Tuning a helical minibinder against a molybdopterin synthase subunit

The starting design is a 92-residue minibinder that lays its third and fourth helices across the strands and adjoining loops of its target, a bacterial molybdopterin synthase sulfur carrier subunit. All structures and binding effects here are computed rather than measured, and may be mistaken.

Target sequence: MADIEVRTYATLLKYLPGLDLKEGKKISAKEGLTIQGLLHQLGIPEKETKIIIVNGVHAELSCLLKDGDRVAIFPPVAGGAS

Starting binder: DKKIERFFKRLIRIVEEKFNSLESAIKVLEKIIRKVKKEKEIPEKIRKQLLDALDILLKYIKKEGVDDPENINLLKAVALFILEERKRRALQ

This is the structural model for those sequences.
Amino acid sequence: MADIEVRTYATLLKYLPGLDLKEGKKISAKEGLTIQGLLHQLGIPEKETKIIIVNGVHAELSCLLKDGDRVAIFPPVAGGAS
Amino acid sequence: DKKIERFFKRLIRIVEEKFNSLESAIKVLEKIIRKVKKEKEIPEKIRKQLLDALDILLKYIKKEGVDDPENINLLKAVALFILEERKRRALQ
């Protein structure tokens, strides 16, 4: 099992209720979990994400997570009026 | 070391103070990228990873950015997360 820190922003906050952005949300994940797998585990639709940063580095959905990783998930820009 | 920490703290302060509009966000990122390219004290791996992340963010802002406070605050949060995490790794 790997322990990771996850932060979501803006419209994605609803997927991590109780998230404290200063501390992040601690998530236990099996070894070899990808970012894609993490999104599924958290119930976050992939299409609602735009930028994913792992330890300050842009990450693709296929990126493998390891113990101690710090993940930030950002939505698409919500600037279009609709 | 203390030189690396001061370098990152200066960049973070610039973002905190100047990242207030779409135009200023672009100018700040371009300035930070130039400073990172010139900084001799950071490890090359950290420099490369930082530049890659900042470039992706800059391209995203130019393509998708909208000049409203919520968008600017989101983009600011991305920039700060990148800088804080790269600082953490550089000081490890």

On helix 4, the binder's Leu74, Ala77, Val78, Phe81 and Ile82 cover a largely nonpolar target surface formed by Tyr9, Ile53, Ala72, Phe74 and Pro75. Further along, binder Glu85 makes a salt bridge with target Arg70. At the other end, binder Tyr60, Val66 and Asn71 gather around target Val77. Each round is compared with the parent sequence, meaning the best design up to that point.

1. The first change is Asn71Ser, and the predicted hold on the target is tighter. Both side chains lie against target Val77, but serine adds a hydrogen bond to the backbone of target Ala78, and binder Leu74 now reaches Val77 too. The shorter polar side chain probably lets this loop settle closer. Ser71 joins the parent sequence.

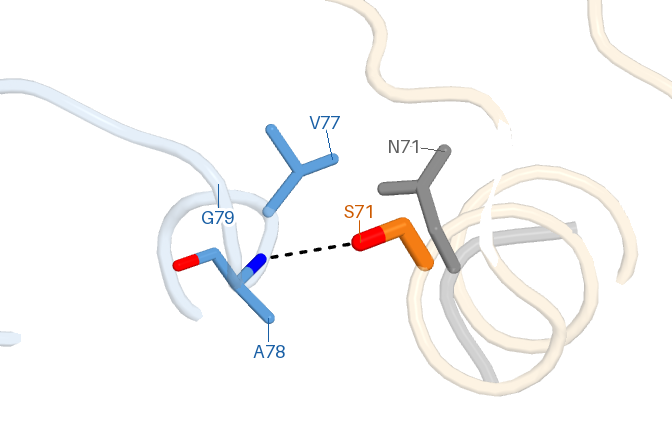
Asn71Ser beside target Val77, Ala78 and Gly79, with the old side chain gray, the new one orange and target residues blue. Throughout, dashed lines are the polar contacts of just the one model drawn; a bond that most other predictions lack is treated as absent in the text.

2. The next variant carries Leu74Gly, Ile82Val and Glu85Leu, and its predicted affinity falls far below the parent's. No reliable complex emerges. Glycine removes the side chain covering target Phe74, Pro75 and Val77, valine shortens the one on target Ile53, and leucine cannot pair with target Arg70. Any of these could contribute, and none is kept.

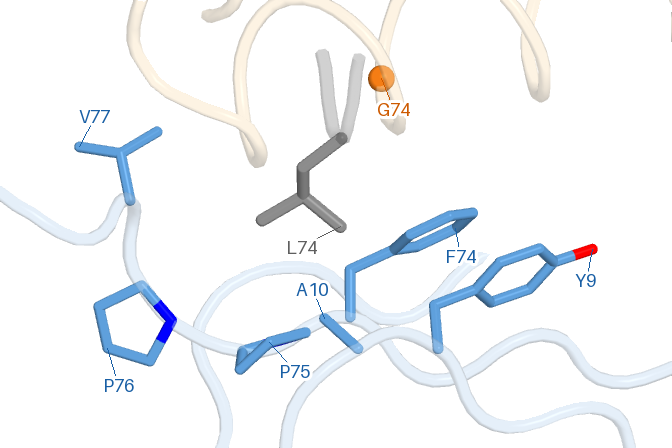
Leu74Gly laid onto the earlier pose, near target Tyr9, Phe74, Pro75 and Val77.

3. With Ile56Ser, Leu74Trp and Arg88Gln, the binder is expected to grip far more loosely, and the parent stays. In the parent, helix 3's Ile56 rests on target His58, and Arg88 sits near the like charge of target Arg70. The variant has no dependable placement. Easing that repulsion may be outweighed by lost packing at 56 or a crowding indole at 74, but the effects cannot be separated.

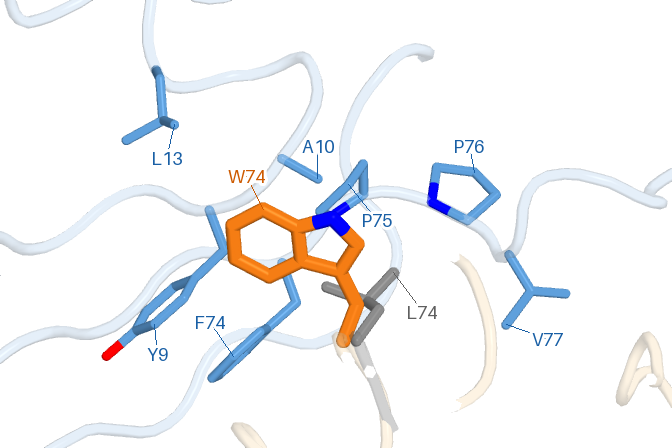
Leu74Trp laid onto the earlier pose, near target Tyr9, Leu13, Phe74 and Pro75.

4. Against the parent, Glu85Asp likely loses on binding by a wide margin, and is dropped. Glutamate lies along target Asn55 and Gly56 while pairing with Arg70; with aspartate, the binder finds no convincing pose. The charge is unchanged, so in this sequence the loss of one methylene seems to matter.

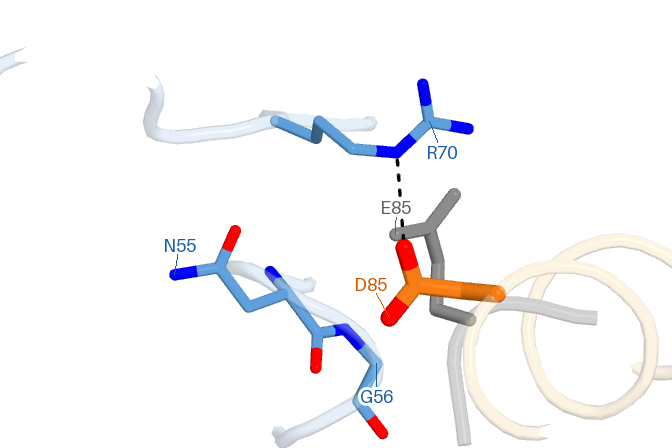
Glu85Asp with target Asn55, Gly56 and Arg70.

5. Helix 3 takes Asp52Tyr, and the modelled hold tightens. Neither residue touches the target consistently, so direct contacts do not explain the gain. Elsewhere, binder Glu64 and Val66 pack on target Val77, and binder Val78 picks up target Ile51, perhaps reflecting a small adjustment of the helices. Tyr52 is carried forward.

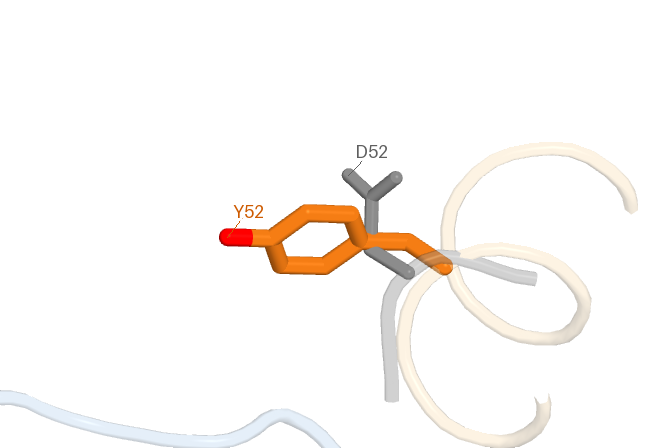
Asp52Tyr, with no target residue close enough to draw.

6. With Arg86Leu on helix 4, computed affinity increases over the parent. The arginine's hydrogen bond to the backbone of target Asn55 goes, and leucine only grazes Asn55 and Gly56. Binder Arg89, however, takes over the bond. Leucine may help by thinning a cluster of positive charges at no net cost in hydrogen bonding, and it is retained.

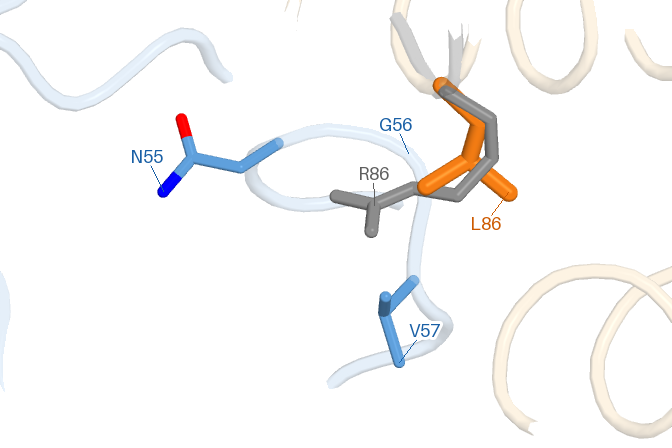
Arg86Leu beside target Asn55, Gly56 and Val57.

7. Once Gly65Glu is made, the binder should, by prediction, grip about as tightly as the parent. This position, in the loop between helices 3 and 4, has no persistent target contact with either residue, so the added charge has no obvious partner. Glycine stays.

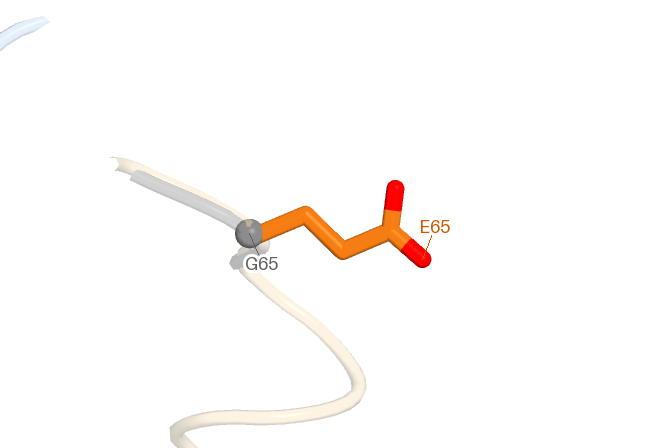
Gly65Glu, with no target residue within drawing range.

8. Glu85Asp returns, now alongside Tyr52 and Leu86, and likely loses on binding to the parent. This time the complex holds together: aspartate keeps the packing on target Asn55, Gly56 and Arg70, preserves the salt bridge, and adds a hydrogen bond to the Gly56 backbone. Those contacts do not account for the decline, though its smaller size than in round 4 suggests that context matters. Glu85 remains.

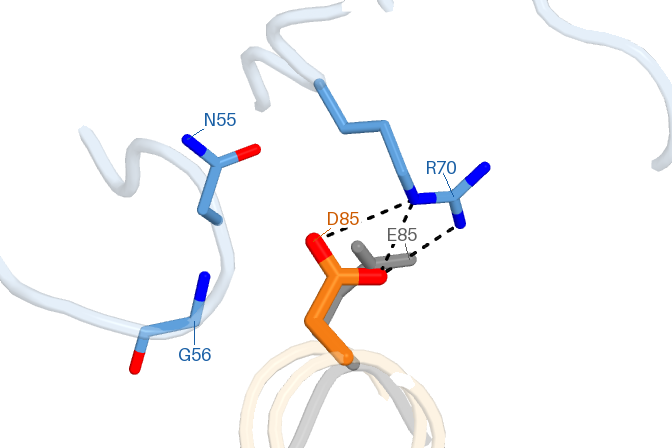
Glu85Asp next to target Asn55, Gly56 and Arg70.

9. The substitution is Phe81Asn, and the predicted hold is about unchanged. The ring lies on target Ile53 and Ala72, whereas asparagine gives these up and touches target Phe74. That a small amide does about as well suggests the aromatic ring is dispensable here. The parent is kept.

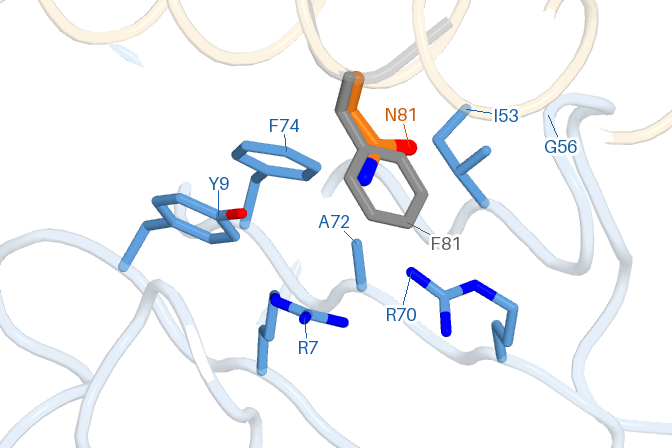
Phe81Asn among target Tyr9, Ile53, Arg70, Ala72 and Phe74.

10. The variant Leu74Asp has much lower predicted affinity than the parent and is set aside. The binder docks differently: position 74 leaves target Phe74, Pro75 and Val77 for Ile53 and Ala72, and forms a salt bridge with Arg70. Burying a carboxylate on the original nonpolar patch is presumably costly, and the new ion pair does not compensate.

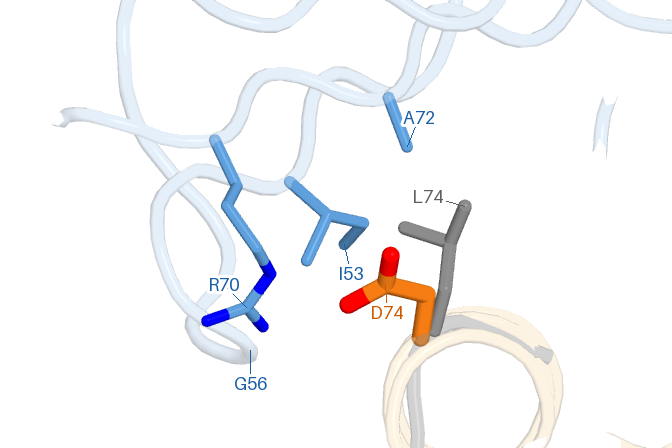
Leu74Asp with the old binder laid onto the new pose, near target Ile53, Gly56, Arg70 and Ala72.

11. Given Ala53Leu, Leu74Arg and Phe81Asp together, the binder is predicted to grip far more weakly. It has no trustworthy pose. Binder Ala53 only brushes target Gly56 and His58, so leucine may not fit there, while the other two substitutions put charges on nonpolar surface. Arginine at 74 is a plausible culprit after round 10, but is not isolated. All three are discarded.

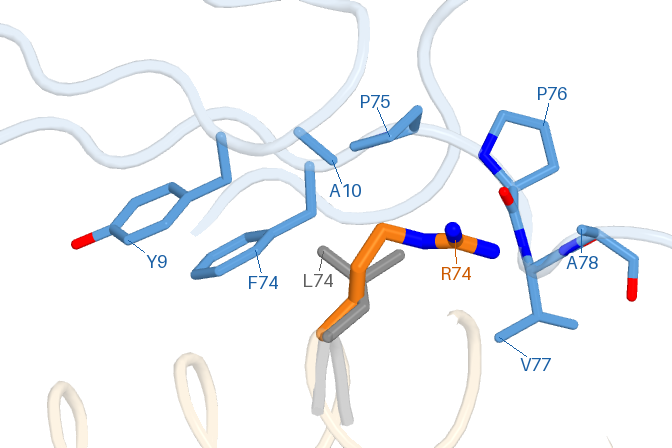
Leu74Arg laid onto the earlier pose, near target Tyr9, Phe74, Pro75 and Val77.

12. Glu85Tyr likely loses heavily to the parent on binding and is not adopted. The model no longer places the binder with any certainty. Tyrosine cannot make the salt bridge with target Arg70, and its ring may be too bulky beside the target's turn at Asn55 and Gly56.

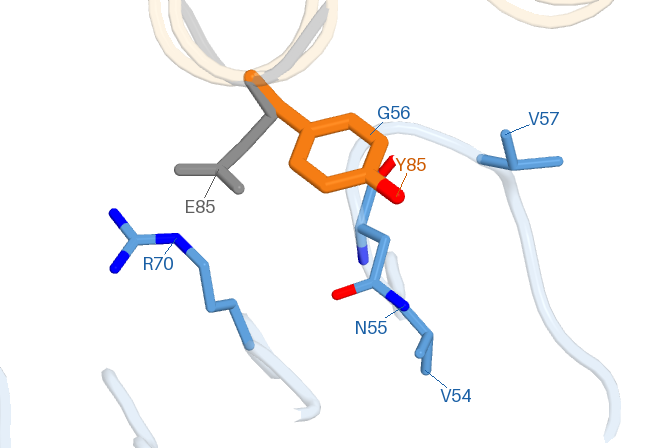
Glu85Tyr laid onto the earlier pose, near target Asn55, Gly56, Val57 and Arg70.

13. The change is Tyr60Ala on helix 3, and the computed hold is much looser. Tyrosine spans target Lys50, Ile51 and Val77 and hydrogen bonds to the Val77 backbone; alanine keeps none of this. Binder Leu74 also loses target Val77, and binder Val78 loses target Ile51, so the tyrosine appears to support its neighbors' packing as well. It stays.

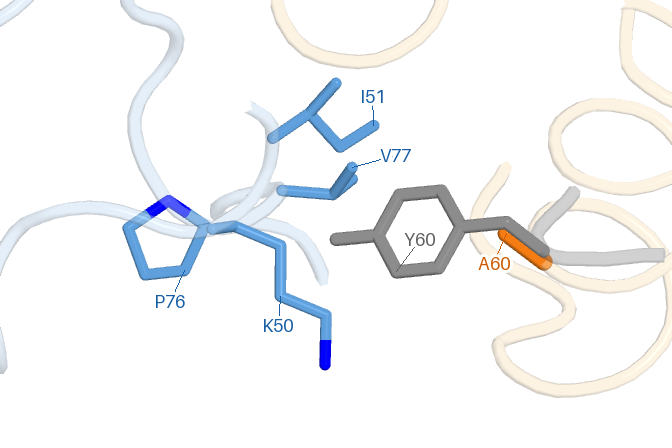
Tyr60Ala beside target Lys50, Ile51, Pro76 and Val77.

14. For the combination of Ala77Asn, Phe81Val and Glu85Asp, predicted affinity rises above the parent's. Binder Asn77 touches target Tyr9, as alanine did. Val81 retains target Ile53 and Ala72 and adds Tyr9 and Phe74, while Asp85 keeps the Arg70 salt bridge and bonds to the target's Gly56 backbone. Binder Leu74 lets go of target Val77. Since aspartate alone fares worse twice, a smaller residue at 81 may let the helix sit close enough to suit the shorter acid, although no substitution can be credited individually. All three enter the parent sequence.

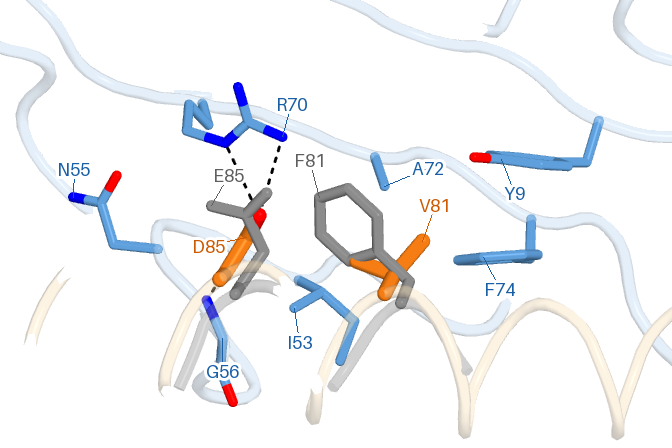
Phe81Val and Glu85Asp against target Tyr9, Ile53, Asn55, Gly56, Arg70, Ala72 and Phe74.

15. Once Glu84Lys is introduced, the expected grip is far looser than the parent's. Glu84 makes only glancing contact with target Arg70, yet the lysine variant lacks a credible pose. Reversing the charge near both that arginine and the binder's own Arg88 probably makes the region too positive. Glutamate is kept.

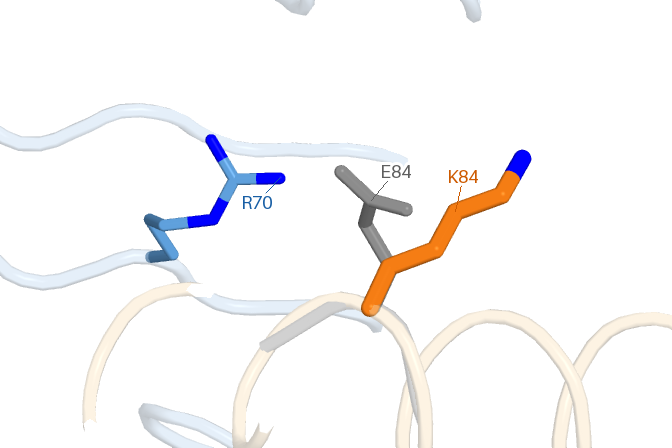
Glu84Lys laid onto the earlier pose, beside target Arg70.

16. Against the parent, Val66Ile likely ties on binding. Both loop residues pack on target Val77, and isoleucine also reaches target Gly80. That extra touch near the target's tail seems to add little, and valine stays.

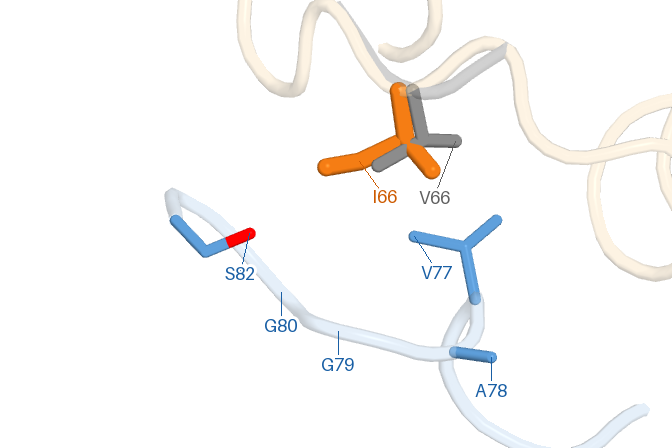
Val66Ile near target Val77, Ala78, Gly79, Gly80 and Ser82.

The best design is the one from round 14, carrying Asp52Tyr, Asn71Ser, Ala77Asn, Phe81Val, Glu85Asp and Arg86Leu. It is predicted to bind far better than the start, with a confidently modelled interface.

Final binder: DKKIERFFKRLIRIVEEKFNSLESAIKVLEKIIRKVKKEKEIPEKIRKQLLYALDILLKYIKKEGVDDPESINLLKNVALVILEDLKRRALQ

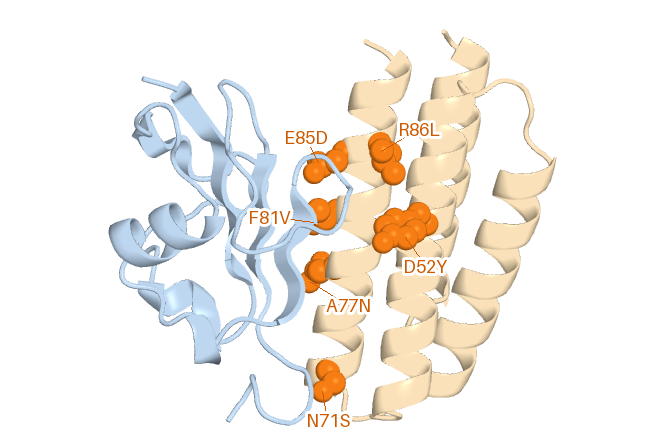
The final complex, with the target pale blue, the binder pale orange and side chains that differ from the start as orange spheres.

The predictions favor a binder that encloses the target's Val77 loop, with tyrosine at binder position 60 for packing and a backbone hydrogen bond, serine at 71, and valine or isoleucine at 66. Across the target's nonpolar face they favor leucine at 74, flanked along the helix by Val78 and Ile82; every variant replacing that leucine fares far worse, though only aspartate is tried alone. Position 81 needs no ring. Target Arg70 calls for an acid at binder position 85: glutamate alongside Phe81, or aspartate in company with Asn77 and Val81. Leucine is preferred to arginine at 86, with Arg89 bonding to target Asn55, and Tyr52 seems to help indirectly. The things to avoid are trimming Tyr60, putting charge at 74, replacing the acid at 85 with an aromatic ring, and bringing more positive charge toward target Arg70.